The target is a DNA-binding response regulator of the LuxR family, from Bacillota; the sequence used here may be just one domain of it.

Target sequence: MNVIIVDDDRLVVSSLNTILETDPEIRVVGSGYSGAEALHLCQRLCPDLLLIDIRMDGLSGIEAAKRLMNQNPKAKYCF

The binder is an antibody Fv with a heavy chain (HC) and a light chain (LC), each numbered sequentially.

Starting design: VH: EVQLQQSGPVLVKPGASVKISCKASGYTFTTYQMHWVRQSNGKSLEWIGRINPNDGFASYKHNFKDKASLTVDKSSSTAYMELHSLTSEDSAVYYCARNAFIYWGQGTTLTVSS VL: QAVVTQESALTTSPGETVTLTCRSSTGAGGELYLANWVQEKPDHLFTGLIAGTSKRVPGVPARFSGSLIGDKAALTITGAQTEDEAIYFCALIDLLATVFGGGTKLTVL

Predicted complex (target, then binder):
């Protein structure tokens, strides 16, 4: 299962990555720190799961998810 | 297969800095964080910190924040640890390890002679 | 901050089942935590055995299993072999850091 992690706190991203890496069936294929990066990463990498914080500055996690759903309806989102 | 090849043993004087390398092969370097661990004189392992190769963000155990600096070079698939202001208490074997400590480098012996 | 405790030494015989334990001073109270198990063989040869408390690393013999027992992480060797004589470390993953236990020396007579 390919996962992307997005949160504006780099320590949160690093900590979640460490937790997910303990599952050999999970691959963290990308990390981002803004809603705009989430959109770009999902378009490029086509993950099975996006972990995203909805409170990020700039493009909100909800708005990034809406844009991605219009472009890639198979992607799954977790807020 | 996954291999982590570390630089060779180092002998230095107190107060010096050293840079230890860890060259990764057999996987996509940017997919996994790199951890650094030390073992002093057959004692328990100490976790030093980790680095995300995608953006170079490193985080450290509190007592290593001023001792270690972690970097990566994506083009050579190599992680680095620089150790600063060395004392005899820093003499140990230093390891790089990939995610969940599944894969380990062979270790780099650091000797700080007084 | 957290102290991770393991048995200092255990002795077993070939064919026996042995269980190594790992407990955090802050993990008391039954909350789940993630434990990784690492084997150190002579000449500083480290390999991962178990990740995420219970997930066997690919290529690790099936006699190795990981679990939670109460407030402890456990590594069980079902049918120990002489080549299993080694030092076993647990690593408990905290959100901010990883903490290693002191290691258990397993002797197989």
């Amino acid at each position: 299962m390919n996962v992307i992690i997005v949160d504006d706190d780099r320590l949160v991203v690093s900590s979640l990555n460490t937790i997910l890496e303990t599952d050999p069936e999970i691959r963290v294929v990308g990390s981002g720190y803004s809603g705009a990066e989430a959109l770009h990463l999902c378009q490029r990498l086509c993950p099975d799961l996006l972990l995203i914080d909805i409170r990020m500055d700039g493009l909100s996690g909800i708005e990034a998810a809406k844009r991605l759903m219009n472009q890639n309806p198979k992607a799954k989102y977790c807020f | 297969e996954v291999q982590l090849q570390q630089s060779g043993p180092v002998l230095v004087k107190p107060g010096a800095s050293v840079k230890i390398s860890c060259k990764a092969s057999g996987y996509t370097f940017t997919t996994y964080q790199m951890h650094w661990v030390r073992q002093s004189n057959g004692k328990s392992l100490e976790w030093i910190g980790r680095i995300n190769p995608n953006d170079g963000f490193a985080s450290y155990k509190h007592n290593f924040k001023d001792k270690a600096s972690l970097t990566v070079d994506k083009s050579s698939s190599t992680a680095y640890m620089e150790l600063h202001s060395l004392t005899s208490e820093d003499s140990a074997v230093y390891y790089c390890a990939r995610n969940a400590f599944i894969y380990w480098g062979q270790g780099t012996t650091l000797t700080v002679s007084s | 901050q957290a102290v991770v405790t393991q048995e200092s030494a255990l002795t077993t015989s070939p064919g026996e089942t042995v269980t190594l334990t790992c407990r955090s001073s802050t993990g008391a109270g039954g909350e789940l935590y993630l434990a990784n198990w690492v084997q150190e063989k002579p000449d500083h040869l480290f390999t991962g055995l178990i990740a995420g408390t219970s997930k066997r690393v690919p290529g690790v013999p099936a006699r190795f299993s990981g679990s939670l027992i109460g407030d402890k992480a456990a590594l069980t060797i079902t049918g120990a072999q002489t080549e299993d004589e080694a030092i076993y470390f647990c690593a408990l993953i905290d959100l901010l850091a990883t903490v290693f236990g002191g290691g258990t020396k397993l002797t197989v007579l």

The site spans a helical stretch of the target from Arg10 to Thr22, the loop at Asp23 and Pro24, and strand and loop residues from Arg27 to Tyr33. Below, binder residues carry HC or LC; all others belong to the target. Every structure and binding effect here is predicted by computer, not measured in a laboratory.

## Candidate 1: HC 50

HC Arg50 hydrogen-bonds to Ser14, Ser15 and Thr18. What happens on changing HC arginine 50 to leucine?

Result: Predicted binding is about the same, and the starting design stays. Leucine only grazes Ser14 and Thr18, and HC Gln33 loses its hold on Ser14. The contacts do not explain why these losses cost so little.

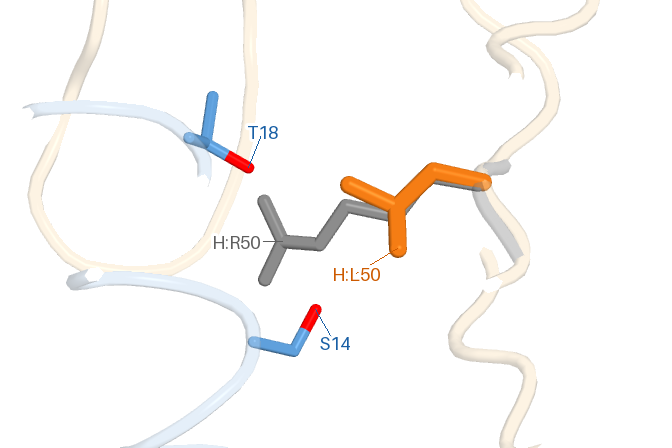
HC arginine 50 to leucine near Ser14 and Thr18, with the old binder laid onto the new pose; in close-ups, old side chains are gray, new ones orange and target residues blue. The close-ups each come from a single predicted structure, whose polar contacts are dashed; the text follows the consensus of the predictions, so the two can differ.

## Candidate 2: HC 100

HC Ala100 lightly touches Glu21 and Thr22. How does HC alanine 100 to glutamine fare?

Result: Predicted binding is weaker, and alanine stays. No reliable pose emerges, so crowding by the longer side chain is only a possibility.

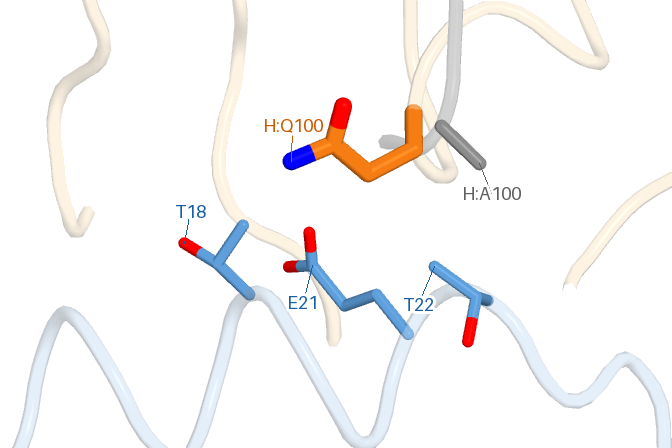
HC alanine 100 to glutamine, with Thr18, Glu21 and Thr22.

## Candidate 3: HC 31, 50, 59 and LC 55

This candidate combines HC threonine 31 to asparagine, HC arginine 50 to lysine, HC serine 59 to glycine and LC lysine 55 to glycine. HC Thr31 grazes Arg27 and Val28, HC Arg50 bonds to the helix, HC Ser59 brushes Leu11 and Ser14, and LC Lys55 forms a salt bridge with Asp23. What is the combined effect?

Result: The candidate is predicted to bind far more weakly and is dropped. Its pose is uncertain. Removing the salt bridge may contribute, but no single substitution can be blamed.

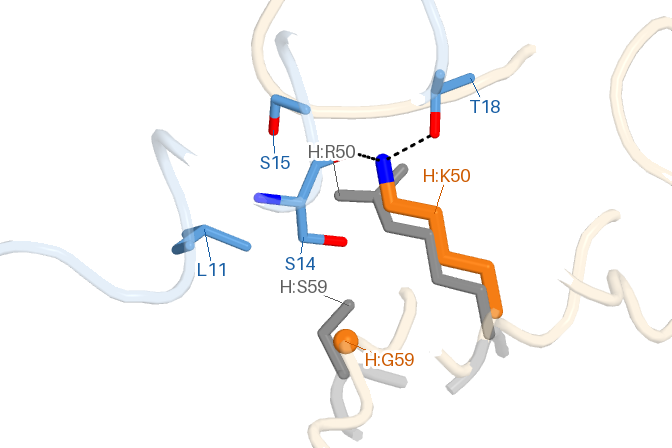
HC arginine 50 to lysine and HC serine 59 to glycine, with Leu11, Ser14, Ser15 and Thr18.

## Candidate 4: HC 32, 55 and LC 34, 95

Next come HC tyrosine 32 to phenylalanine, HC aspartate 55 to arginine, LC leucine 34 to tyrosine and LC leucine 95 to valine. HC Tyr32 skims Glu21 and Arg27, while HC Asp55 pairs with Arg10 and hydrogen-bonds to Tyr33. LC Leu34 rests on Ile19, and LC Leu95 rests on Ser15, bonding to it through its backbone. How does the set compare?

Result: It underperforms in silico and is discarded, with no dependable pose. An arginine facing Arg10 could be repelled, though that change is not tested alone.

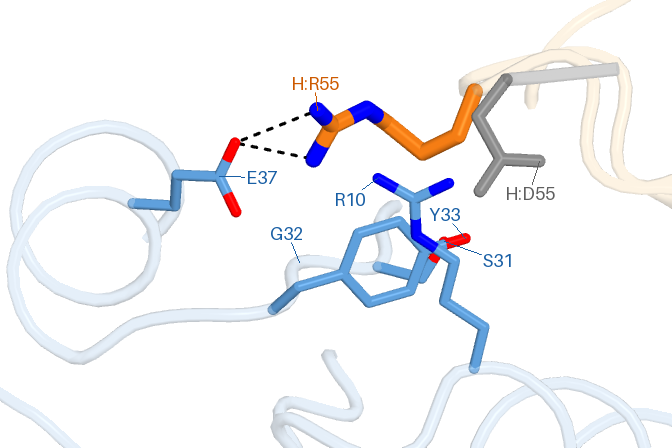
HC aspartate 55 to arginine, with Arg10, Ser31, Tyr33 and Glu37.

## Candidate 5: LC 52

LC Gly52 makes only faint contact with Thr22. What follows from LC glycine 52 to tyrosine?

Result: The substitution is computed to be unfavorable, so glycine remains. The binder cannot be placed with confidence; there may be too little room for a ring at the helix's end.

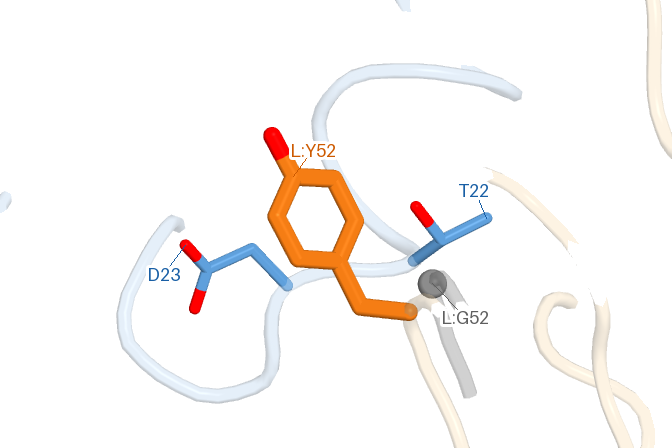
LC glycine 52 to tyrosine, with Thr22 and Asp23.

## Candidate 6: HC 33

HC Gln33 hydrogen-bonds to Ser14, Thr18 and, through its backbone, Glu21, and lies against Asn17. What does HC glutamine 33 to tyrosine do?

Result: Predicted binding is much weaker, and glutamine is retained. No trustworthy pose is found. Glutamine's slender, flexible amide both donates and accepts hydrogen bonds, and a rigid ring probably cannot reproduce that fit.

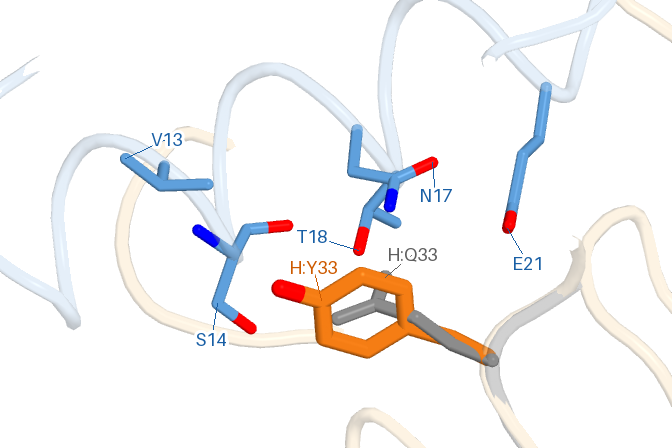
HC glutamine 33 to tyrosine, laid onto the earlier design's pose, with Val13, Ser14, Asn17, Thr18 and Glu21.

## Candidate 7: HC 99

HC Asn99 hydrogen-bonds to the backbone of Glu21. What comes of HC asparagine 99 to glycine?

Result: This candidate is predicted to bind more tightly and becomes the best design so far. Glycine hardly reaches Glu21, but LC Leu96 now packs against Leu11. Removing the side chain may let the binder settle better against the helix, outweighing the lost bond.

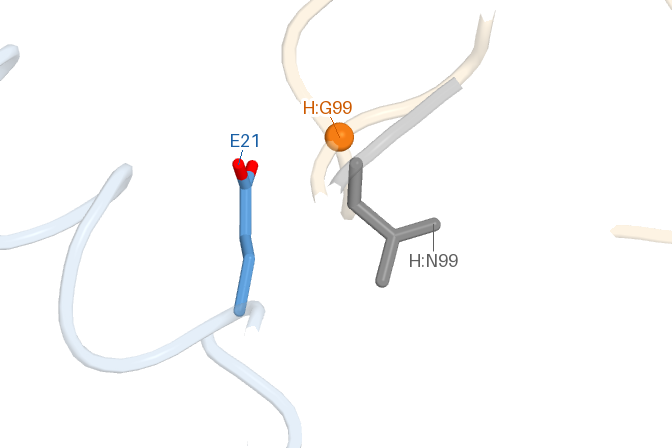
HC asparagine 99 to glycine, with Glu21.

## Candidate 8: HC 32

In the best design so far, HC Tyr32 lies against Glu21. How does HC tyrosine 32 to arginine compare?

Result: It underperforms in silico, and tyrosine stays. Arginine bonds to the backbones of Pro24 and Ile26, and some contacts appear elsewhere, but HC Gln33 stops packing against Ser14 and LC Leu95 leaves Ile19. The new bonds may not repay that lost packing.

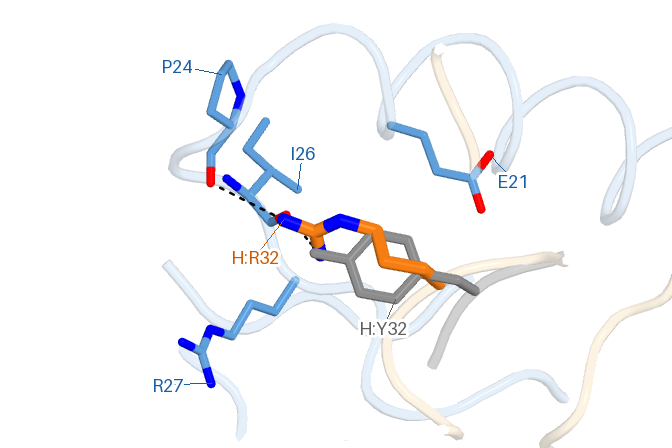
HC tyrosine 32 to arginine, with Glu21, Pro24, Ile26 and Arg27.

## Candidate 9: HC 57, 99 and LC 52, 95

Here the substitutions are HC phenylalanine 57 to alanine, HC glycine 99 to lysine, LC glycine 52 to histidine and LC leucine 95 to glutamine. HC Phe57 covers Arg10, Leu11 and Ser14, HC Gly99 grazes Glu21, LC Gly52 grazes Thr22, and LC Leu95 contacts Ser15 and Ile19. What do they do together?

Result: Predicted binding is weaker, and none is kept. The pose is unresolved. Filling both glycine positions and removing a ring are plausible causes that cannot be separated here.

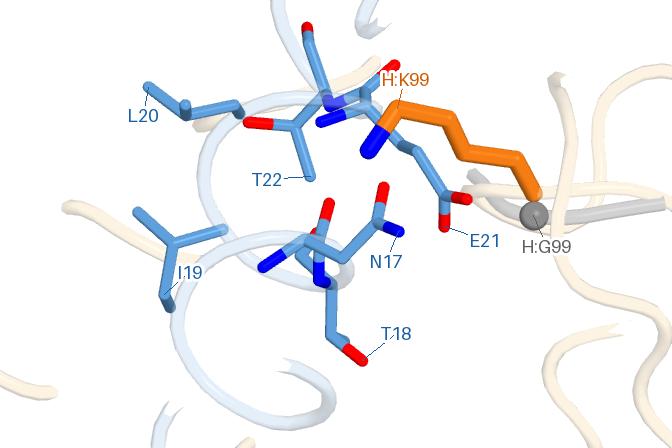
HC glycine 99 to lysine, laid onto the earlier design's pose, with target residues Asn17 through Thr22.

## Candidate 10: LC 55

LC Lys55 lies against Asp23 and Pro24 and forms a salt bridge with Asp23. What is the effect of LC lysine 55 to phenylalanine?

Result: The candidate is predicted to bind more weakly, so lysine stays. The ring packs against both residues but offers no charge, suggesting that the salt bridge is what matters here.

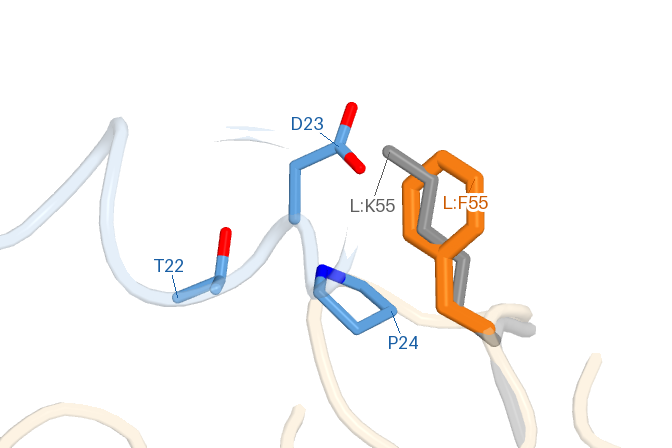
LC lysine 55 to phenylalanine, with Thr22, Asp23 and Pro24.

## Candidate 11: HC 31

HC Thr31 brushes Glu21, Arg27, Val28 and Val29. What happens with HC threonine 31 to isoleucine?

Result: Predicted binding is essentially unchanged, and threonine is retained. Isoleucine only skims Asn17, Glu21, Arg27 and Val28, probably too loosely for its greasier side chain to count.

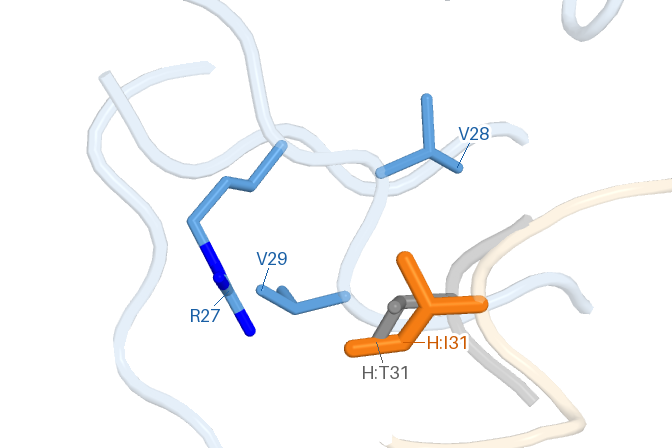
HC threonine 31 to isoleucine, with Arg27, Val28 and Val29.

## Candidate 12: HC 32, 55, 57 and LC 51

This set is HC tyrosine 32 to lysine, HC aspartate 55 to phenylalanine, HC phenylalanine 57 to tyrosine and LC alanine 51 to threonine. HC Tyr32 rests on Glu21, HC Asp55 bonds to Arg10 and Tyr33, HC Phe57 covers Arg10, Leu11 and Ser14, and LC Ala51 meets Thr22. How does it fare?

Result: The set is computed to be unfavorable and is not adopted. HC Tyr57 keeps the old packing, and LC Thr51 adds a bond to the Thr22 backbone. However, HC Lys32 scarcely reaches Glu21, HC Phe55 trades its polar bonds for packing against Ser31 and Tyr33, and HC Gln33 stops packing against Ser14. Together, the losses seem to dominate.

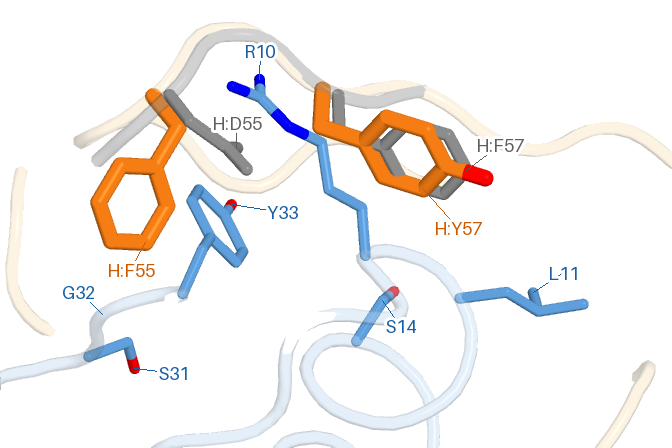
HC phenylalanine 57 to tyrosine and HC aspartate 55 to phenylalanine, with Arg10, Leu11, Ser14, Ser31 and Tyr33.

## Candidate 13: HC 57

HC Phe57 spreads across Arg10, Leu11 and Ser14. What does HC phenylalanine 57 to valine bring?

Result: Predicted binding is weaker, and phenylalanine remains. Valine packs against Arg10 and Tyr33 but leaves Leu11 and Ser14. Amid gains and losses elsewhere, HC Asp55 loses its salt bridge to Arg10. A broad ring likely covers this patch better than a short, branched side chain.

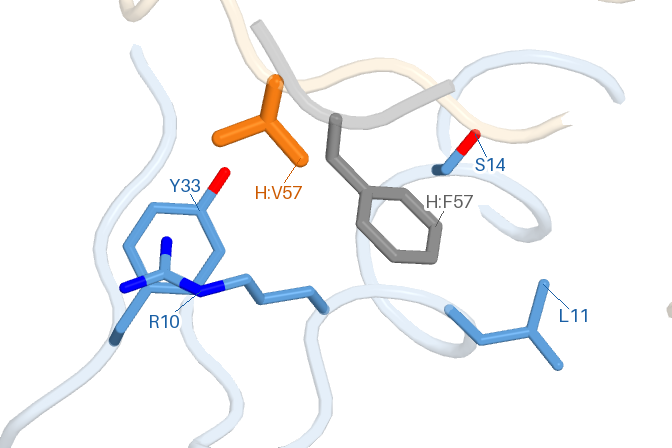
HC phenylalanine 57 to valine, with Arg10, Leu11, Ser14 and Tyr33.

## Candidate 14: HC 52

HC Asn52 lightly touches Val13, Asn17, Ser31 and Tyr33. What follows from HC asparagine 52 to tyrosine?

Result: It outperforms in silico and becomes the best design so far. Tyrosine packs against Val13, Asn17 and Ser31 and hydrogen-bonds to the latter two, apparently filling space between helix and strand. HC Tyr32 also settles against Arg27. HC Asp55 now packs against Arg10 without a salt bridge, so that charge pair seems dispensable.

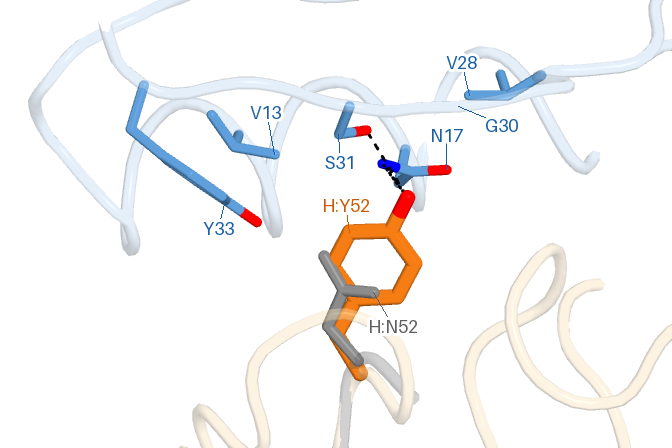
HC asparagine 52 to tyrosine, with Val13, Asn17, Val28, Gly30, Ser31 and Tyr33.

## Candidate 15: HC 53, 54 and LC 95, 98

This candidate joins HC proline 53 to serine, HC asparagine 54 to histidine, LC leucine 95 to serine and LC threonine 98 to isoleucine. HC Pro53 and LC Thr98 have no consistent target contact. HC Asn54 hydrogen-bonds to Tyr33 and the Ser31 backbone, and LC Leu95 contacts Ser15 and Ile19. What is the net effect?

Result: Predicted binding is stronger, and all four are carried forward. HC His54 keeps the Ser31 bond and packs against Ser31 and Tyr33, giving up the Tyr33 bond. LC Ser95 preserves leucine's contacts, LC Ile98 grazes Thr18, and HC Ser53 still has no consistent partner. Elsewhere, LC Ile93 meets Thr22, while HC Tyr32 loses its packing with Glu21 and HC Asp55 with Arg10. The added packing may help, but no substitution can be credited alone.

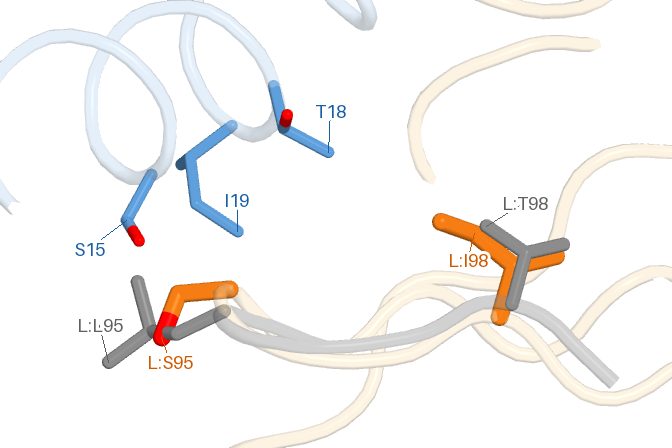
LC leucine 95 to serine and LC threonine 98 to isoleucine, with Ser15, Thr18 and Ile19.

## The final design

Candidate 15, which inherits HC Gly99 and HC Tyr52, is the best overall. It is predicted to bind far more tightly than the starting design, with moderate confidence in the modelled interface.

Final design: VH: EVQLQQSGPVLVKPGASVKISCKASGYTFTTYQMHWVRQSNGKSLEWIGRIYSHDGFASYKHNFKDKASLTVDKSSSTAYMELHSLTSEDSAVYYCARGAFIYWGQGTTLTVSS VL: QAVVTQESALTTSPGETVTLTCRSSTGAGGELYLANWVQEKPDHLFTGLIAGTSKRVPGVPARFSGSLIGDKAALTITGAQTEDEAIYFCALIDSLAIVFGGGTKLTVL

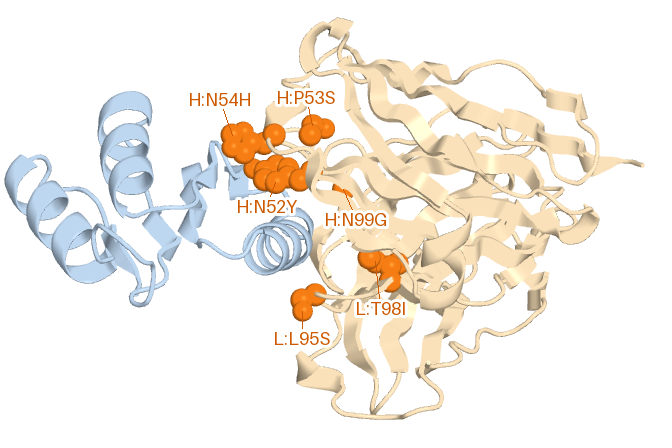
The whole final complex, with the target pale blue, the binder pale orange and side chains that differ from the start as orange spheres.

## What this target wants

Along the helix, the predictions favor glutamine at HC 33 for bonding to Ser14 and Thr18, and an aromatic ring at HC 57 over Arg10, Leu11 and Ser14. Between helix and strand, they favor tyrosine at HC 52, which offers both packing and hydrogen bonds. Opposite Asp23, they favor a positive charge at LC 55.

In the final model, HC His54 and HC Asp55 meet Tyr33, HC Thr31 and HC Tyr32 bond to Arg27, and LC Leu34, LC Ile93 and LC Leu96 pack along the helix, though their individual worth is uncertain. HC Arg50 bonds to the helix, yet leucine does about as well.

Near Glu21 and Thr22, the predictions favor small residues: glycine at HC 99 and LC 52, and alanine at HC 100. They argue against bulk there, against tyrosine at HC 33 or arginine at HC 32, and against shrinking HC 57 or neutralizing LC 55.